# Changes to a minibinder against a phage-family integrase

The target was a site-specific recombinase of the phage integrase family, from Eubacteriales.

Target sequence: MFGIIKKCLARPALSGLNSPTCFKMKRKKGYTMANKKTAALTVEQYEEFIAAMKNGSSFFRPNEQIVTALILEANLGLRIKDILNLSLDSFIKDGERYRLDIIEIKTKKKREFTVLNEVYDYIHDYCMRHEISRNEKIFKTKERNIQTYLQKVADYLGYENIGTHSFRKFFATQIYIKSGYNLILVQRLLQHSNPKVTQRYIGINSKQLEEALQGHLYLK

Starting binder: QEELEELREEEEELKEEFEELIAELQELKDAGGDEDEMMEEIAEIFDVWDELEEVQAEIEEAAEQ

The predicted pose of the binder on its target:
Amino acid sequence: MFGIIKKCLARPALSGLNSPTCFKMKRKKGYTMANKKTAALTVEQYEEFIAAMKNGSSFFRPNEQIVTALILEANLGLRIKDILNLSLDSFIKDGERYRLDIIEIKTKKKREFTVLNEVYDYIHDYCMRHEISRNEKIFKTKERNIQTYLQKVADYLGYENIGTHSFRKFFATQIYIKSGYNLILVQRLLQHSNPKVTQRYIGINSKQLEEALQGHLYLK
Amino acid sequence: QEELEELREEEEELKEEFEELIAELQELKDAGGDEDEMMEEIAEIFDVWDELEEVQAEIEEAAEQ
Repeated sequence: MFGIIKKCLARPALSGLNSPTCFKMKRKKGYTMANKKTAALTVEQYEEFIAAMKNGSSFFRPNEQIVTALILEANLGLRIKDILNLSLDSFIKDGERYRLDIIEIKTKKKREFTVLNEVYDYIHDYCMRHEISRNEKIFKTKERNIQTYLQKVADYLGYENIGTHSFRKFFATQIYIKSGYNLILVQRLLQHSNPKVTQRYIGINSKQLEEALQGHLYLK
Repeated sequence: QEELEELREEEEELKEEFEELIAELQELKDAGGDEDEMMEEIAEIFDVWDELEEVQAEIEEAAEQ
């Protein structure tokens, strides 16, 4: 069982669990606790999950739909529920690139996201191969099904605390690392359409945001 | 309302926690913390940020009452 060994090797976060910052989370209302406890993926772990879900095992069948949804989450930084609500018509050509205008299901906020042409071509190809119309929802599965499937894959690979949110955290952590540890950039990407949160870190412009997004491409 | 006051208190606590985590990440970076340590810290910051947005959405809903 390779999965058990990989649990031990893939959990550098265990040392961080003892830091004061790791344990200062406060709870007032019973919301999505599993998402808050999920680990972020390293590039190696992300690639392992993608490969396992594409190939399948004796414990789970290959699932291209779930893989594609999670790849989009990891490349766009959207919540999985918003990924599952997308259609090709959600992607709007804006000059030489695409824009994604959505109303987030959970927060009701309008968000505008720059989308790399490579990411659009990837999902467009998926839709063509599966004969999905432009106004039709790309994905027919639900978040609970993805969570259940991911749990089987995580158990097989020997990873703990993996959920759909781990793929969104992959987006944030990889942008942080590749930007030279620029927390302000990550905050701007997460806060882009939120007028109620004061921008604390002035000095990141739209061009810097675009450059960070263009450097983040993990479609394999 | 009492619910709205509780939500605003939670919002302020999360904002304070967010600022504390930002300061701790900066200290970790200045001390030469490795990539895995910084990934853990940014993931925690992301969790607090996500919760803050949820609380803010609840405040808006409660205030419309």

All structures and binding changes were predicted computationally, and none was confirmed by measurement.

## Mutant 1: Ile42 to Met, Glu53 to Ser

Computed binding went up with these changes to the binder's second helix. Ile42 had rested on the target's Thr173 and Tyr176; the longer, flexible Met also reached Leu183 and Val186, plausibly filling a hydrophobic patch better. Ser53 gave up salt bridges to the target's Arg79, Lys109 and Arg111, but escaped the like charge of its Glu104. Either change could have helped, and the mutant became the template for further changes.

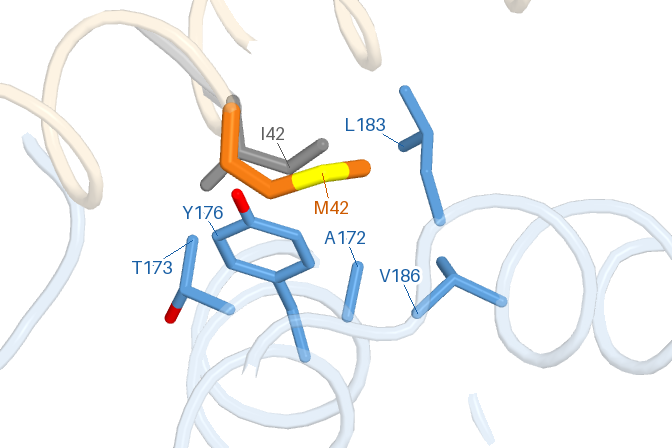
Ile42 to Met near Thr173, Tyr176, Leu183 and Val186, with the old side chain gray, the new one orange and target residues blue. These views use one predicted model apiece and draw its polar contacts as dashes; some don't hold up in repeat predictions, and the text doesn't count them.

## Mutant 2: Leu25 to Tyr, Glu37 to Val

This pair sent computed binding sharply down and was dropped. Leu25, in the first helix, had packed against the target's Tyr176 and Leu183, while Glu37 had no steady partner. Tyr may have been too bulky, but the mutant gave no reliable complex to inspect.

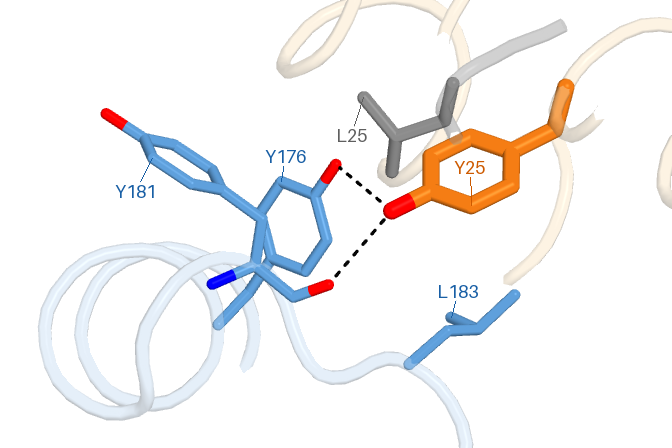
Leu25 to Tyr, with the target's Tyr176, Tyr181 and Leu183.

## Mutant 3: Leu7 to Val, Glu51 to Phe

Computed binding went down, so the template stayed. Glu51 had touched the target's Met25 and paired with its Arg27; Phe lay against its Tyr31 instead, perhaps a poor trade for a salt bridge. Val7 only grazed Arg27, and the binder's Glu35 lost its hydrogen bond to the target's Tyr181.

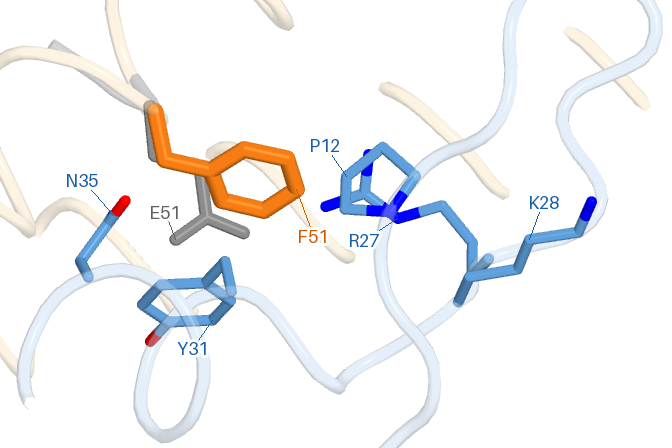
Glu51 to Phe near the target's Arg27 and Tyr31, with the old binder laid onto the new pose.

## Mutant 4: Glu44 to Arg, Val48 to Ile

Computed binding held about level, and neither change was kept. Glu44 had only brushed the target's Cys22, and neither new residue found a steady partner. The binder's Glu35 again lost its hydrogen bond, here without evident cost.

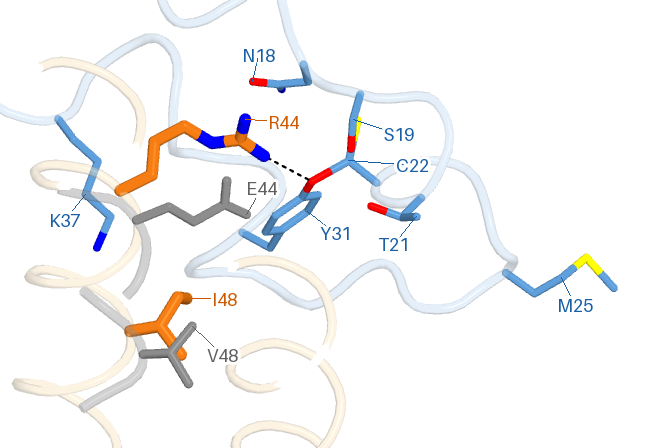
Glu44 to Arg and Val48 to Ile, with the target's Cys22, Met25 and Tyr31.

## Mutant 5: Glu3 to Leu, Glu35 to Val

The two changes lowered computed binding and were discarded. Position 3 had no steady contact either way. Val35 still touched the target's Ile177 but could not hydrogen-bond to its Tyr181. A polar residue may suit this spot, though mutant 4 suggested that the bond alone was not decisive.

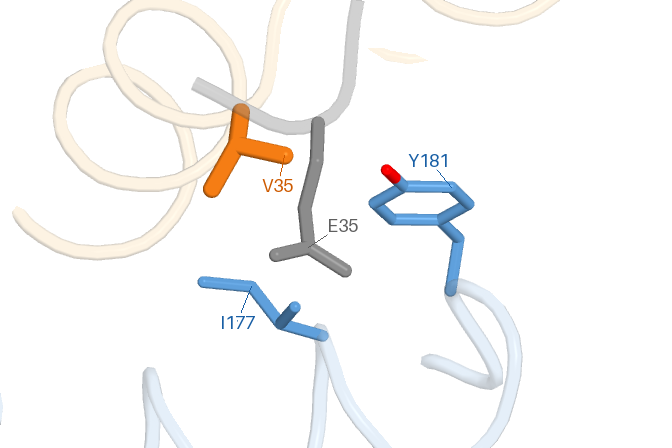
Glu35 to Val beside the target's Ile177 and Tyr181.

## Mutant 6: Asp47 to Tyr, Val55 to Phe

Computed binding went far down, and the template stood. Asp47 had formed a salt bridge with the target's Lys169, and Val55 had skimmed its Arg27. Lost charge or added aromatic bulk could have been responsible, but no dependable pose emerged.

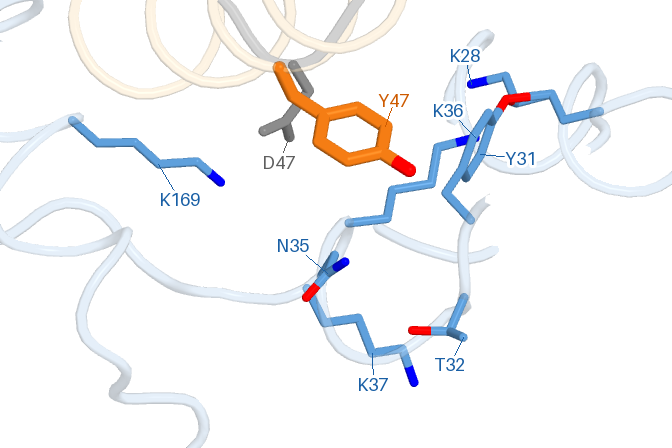
Asp47 to Tyr, with the target's Lys36, Lys37 and Lys169.

## Mutant 7: Phe18 to Glu, Glu35 to Asp

Computed binding went up by a large margin, making this the template. Glu18, like Phe, hardly touched the target's Gln187, and Asp35 kept the contact with its Ile177 and the hydrogen bond to its Tyr181. These unchanged contacts did not explain the gain. The binder did shift, bringing its Met38 onto the target's Tyr176 and its Ile45 and Trp49 onto Leu183, which may have helped.

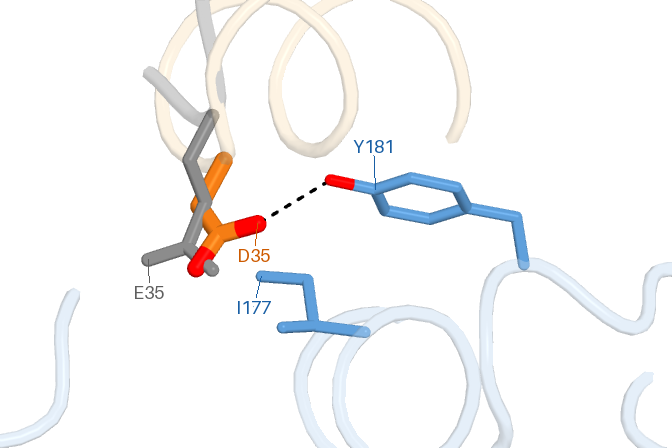
Glu35 to Asp beside the target's Ile177 and Tyr181.

## Mutant 8: Asp36 to Ala, Phe46 to Val

Together these raised computed binding, and both entered the template. Ala36 lost only a faint contact with the target's Thr42. Phe46 had lain against the target's His165, Arg168, Lys169, Ala172 and Leu190; Val kept just Lys169 and Leu190. The smaller side chain may have let the helix settle, since the binder's Ala43 reached Lys169 and its Asp50 gained a backbone hydrogen bond with the target's Arg79. The binder's Glu10 also paired with the target's Arg27, although some contacts elsewhere lapsed.

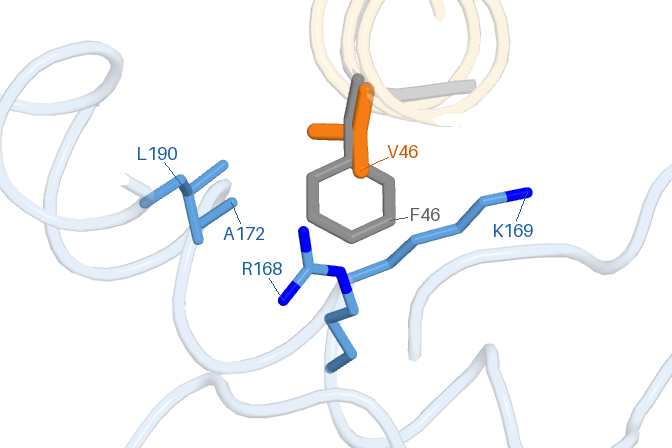
Phe46 to Val near the target's Arg168, Lys169, Ala172 and Leu190, with the old binder laid onto the new pose.

## Mutant 9: Gln26 to Glu, Gly33 to Ala

Little happened to computed binding, and the template was retained. Position 26 stayed without a steady partner, while Ala33, in the binder's loop, just grazed the target's Tyr181. The binder's Glu10 lost its salt bridge at no apparent cost.

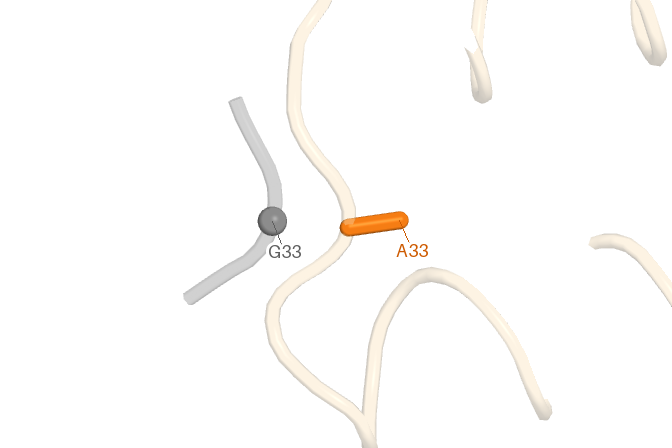
Gly33 to Ala, with no target residue close enough to draw.

## Mutant 10: Glu12 to Ala, Ala43 to Ser

Computed binding was essentially unchanged, so neither was adopted. Position 12 made no steady contact. Ser43 added a hydrogen bond to the target's Lys169, which Ala had already touched, but such a bond may merely replace one to water.

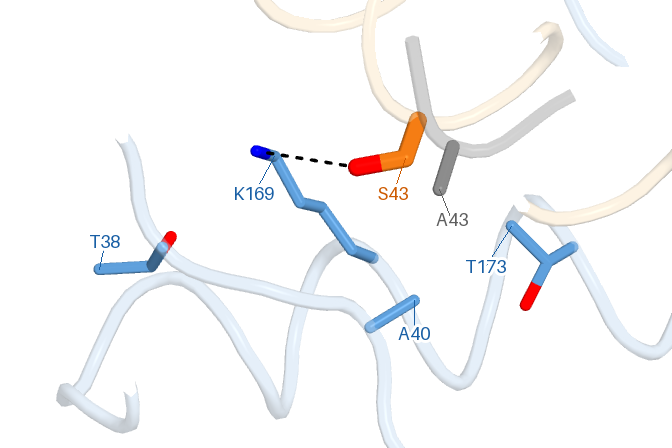
Ala43 to Ser near the target's Lys169 and Thr173.

## Mutant 11: Met42 to His, Ala43 to Ser

Computed binding fell steeply, and the mutant was set aside. Ser43 again bonded to the target's Lys169; its tolerance in mutant 10 pointed to His42 as the likelier cause. His kept the target's Thr173 and Tyr176 but traded Leu183 for Ala172. A rigid, polar ring probably suited this hydrophobic patch poorly.

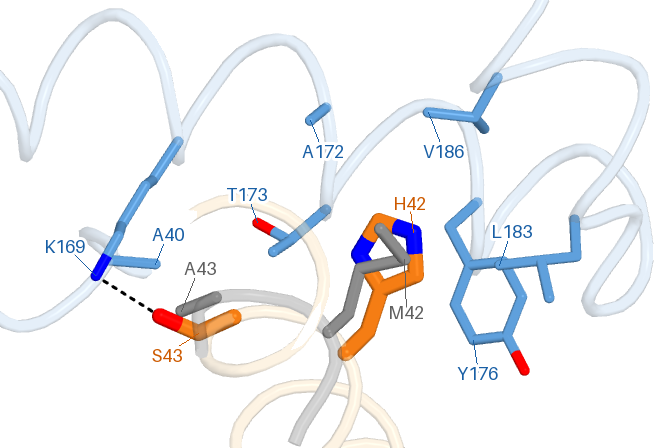
Met42 to His and Ala43 to Ser, with the target's Lys169, Ala172, Thr173, Tyr176 and Leu183.

## Mutant 12: Lys15 to Leu, Ala62 to Ile

These left computed binding about where it was and were not kept. Neither original residue had a steady partner. Leu15 only brushed the target's Lys196 and Ile62 found nothing, so the added hydrophobic surface apparently went unused.

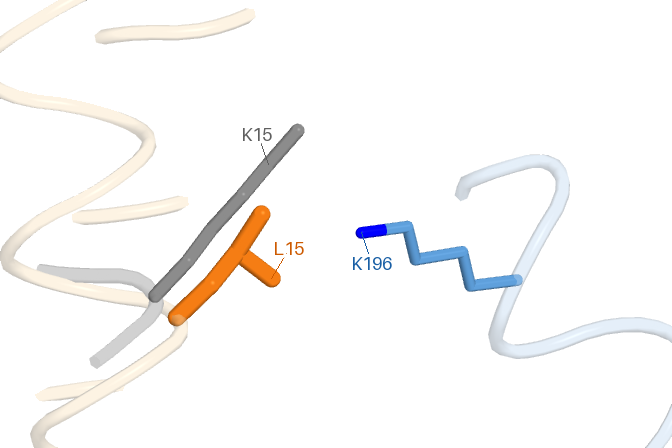
Lys15 to Leu near the target's Lys196.

## Mutant 13: Glu27 to Ala, Glu41 to Val

Removing both acids made no clear difference to computed binding, and the template remained. Neither position engaged the target steadily, before or after.

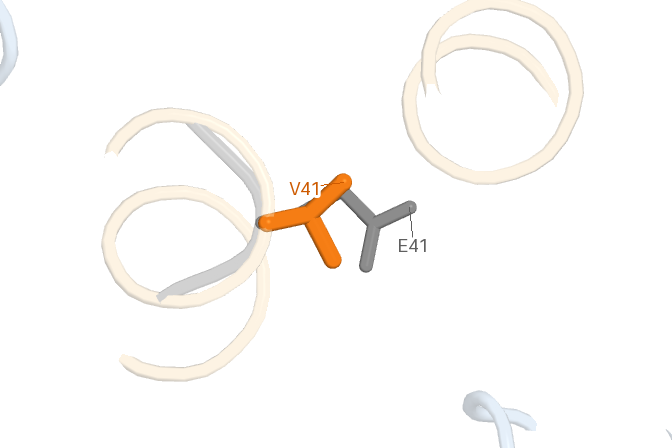
Glu41 to Val, with the old binder laid onto the new pose and no target residue close enough to draw.

## Mutant 14: Glu9 to Arg, Glu44 to Asn

Computed binding stayed flat, and the changes were left behind. Old and new residues alike lacked steady target contacts, which probably explained why even a charge reversal was tolerated.

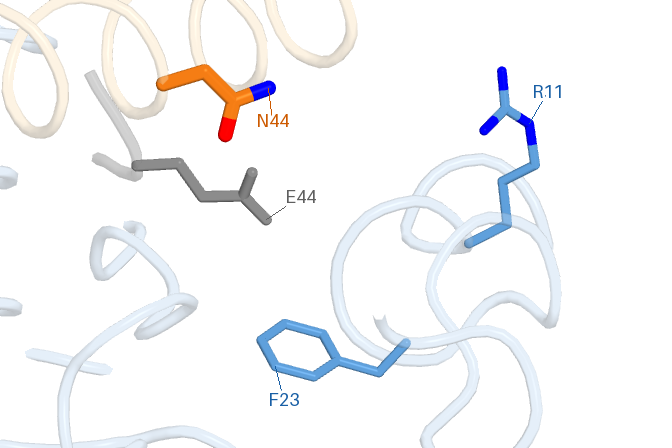
Glu44 to Asn, with the target's Arg11 and Phe23.

## Mutant 15: Glu27 to Gln, Lys29 to Leu

The mutant roughly matched the template in computed binding and did not replace it. Position 27 remained unengaged. Leu29 lay against the target's Tyr181 as Lys had, suggesting that this contact needed a hydrocarbon chain more than a charge.

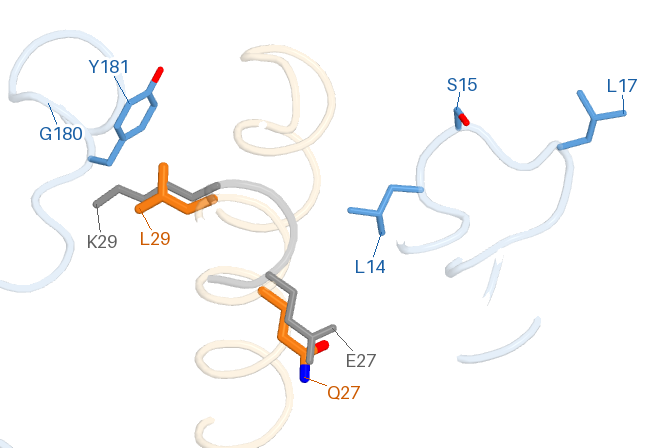
Lys29 to Leu and Glu27 to Gln, with the target's Gly180 and Tyr181.

## Mutant 16: Met42 to Glu, Ser53 to Tyr

Computed binding went down heavily, and both changes were dropped. Glu42 touched the same target residues as Met (Thr173, Tyr176 and Leu183), but placing a charge there was probably costly. Tyr53 exchanged Ser's hydrogen bond to the target's Arg79 for one to its Glu104, and also met Thr107. Either change could have done the damage.

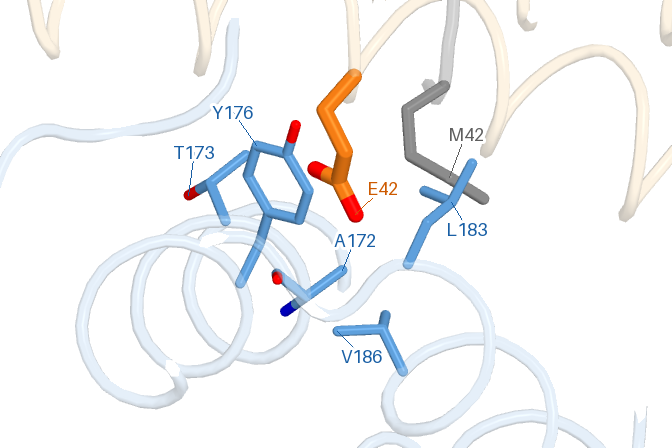
Met42 to Glu among the target's Thr173, Tyr176, Leu183 and Val186.

## Mutant 17: Glu19 to Lys, Val46 to Phe

With this pair, computed binding went down and the template held. Position 19 had no steady contact either way. Phe46 regained the target's Arg168 and Ala172, but the binder's Trp49 lost the target's Val186, and its Asp50 lost the backbone hydrogen bond with Arg79. Alongside mutant 8, this suggested that a large ring here hindered neighboring contacts, though neither mutant isolated the change.

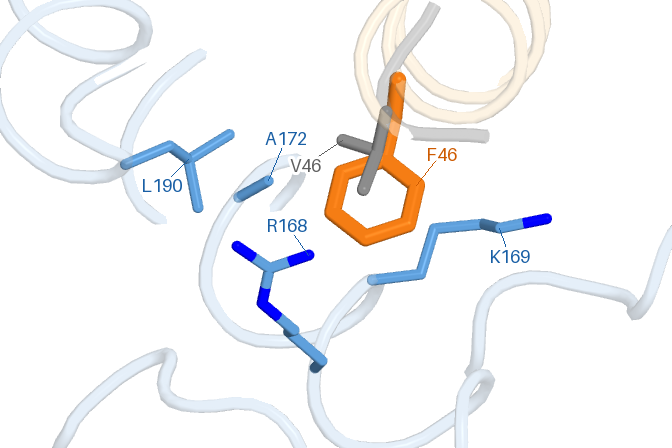
Val46 to Phe near the target's Arg168, Lys169, Ala172 and Leu190.

## The final design

Mutant 8 was the best overall, carrying Glu18, Asp35, Ala36, Met42, Val46 and Ser53. Its computed binding was far above that of the starting binder, and its interface was predicted with confidence.

Final binder: QEELEELREEEEELKEEEEELIAELQELKDAGGDDAEMMEEMAEIVDVWDELSEVQAEIEEAAEQ

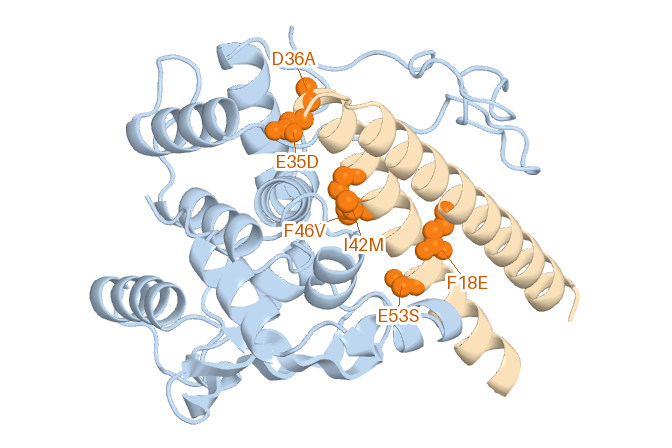
The whole final complex, with the target pale blue, the binder pale orange and side chains that differ from the start as orange spheres.

## What the target wanted from a binder

The predictions favored a hydrophobic binder face against the target's helical residues Thr173, Tyr176, Ile177, Leu183, Val186 and Leu190. The binder's Ile22, Leu25, Met38, Met39, Met42, Val46 and Trp49 supplied it. Position 42 appeared to prefer a flexible nonpolar chain, and position 46 a compact one.

Polar contacts flanked this face. The binder's Asp35 hydrogen-bonded to the target's Tyr181, and its Asp47, Asp50 and Glu54 met the target's positive patch of Lys169, Arg168 and Arg79. A small, neutral Ser at binder position 53 also reached Arg79.

The predictions disfavored mutants with His or Glu at binder position 42, Val at 35, or new aromatics at 25, 46, 47, 51, 53 or 55, although each came with a second change. Changes at unengaged positions such as 12, 27, 41 and 44 offered little.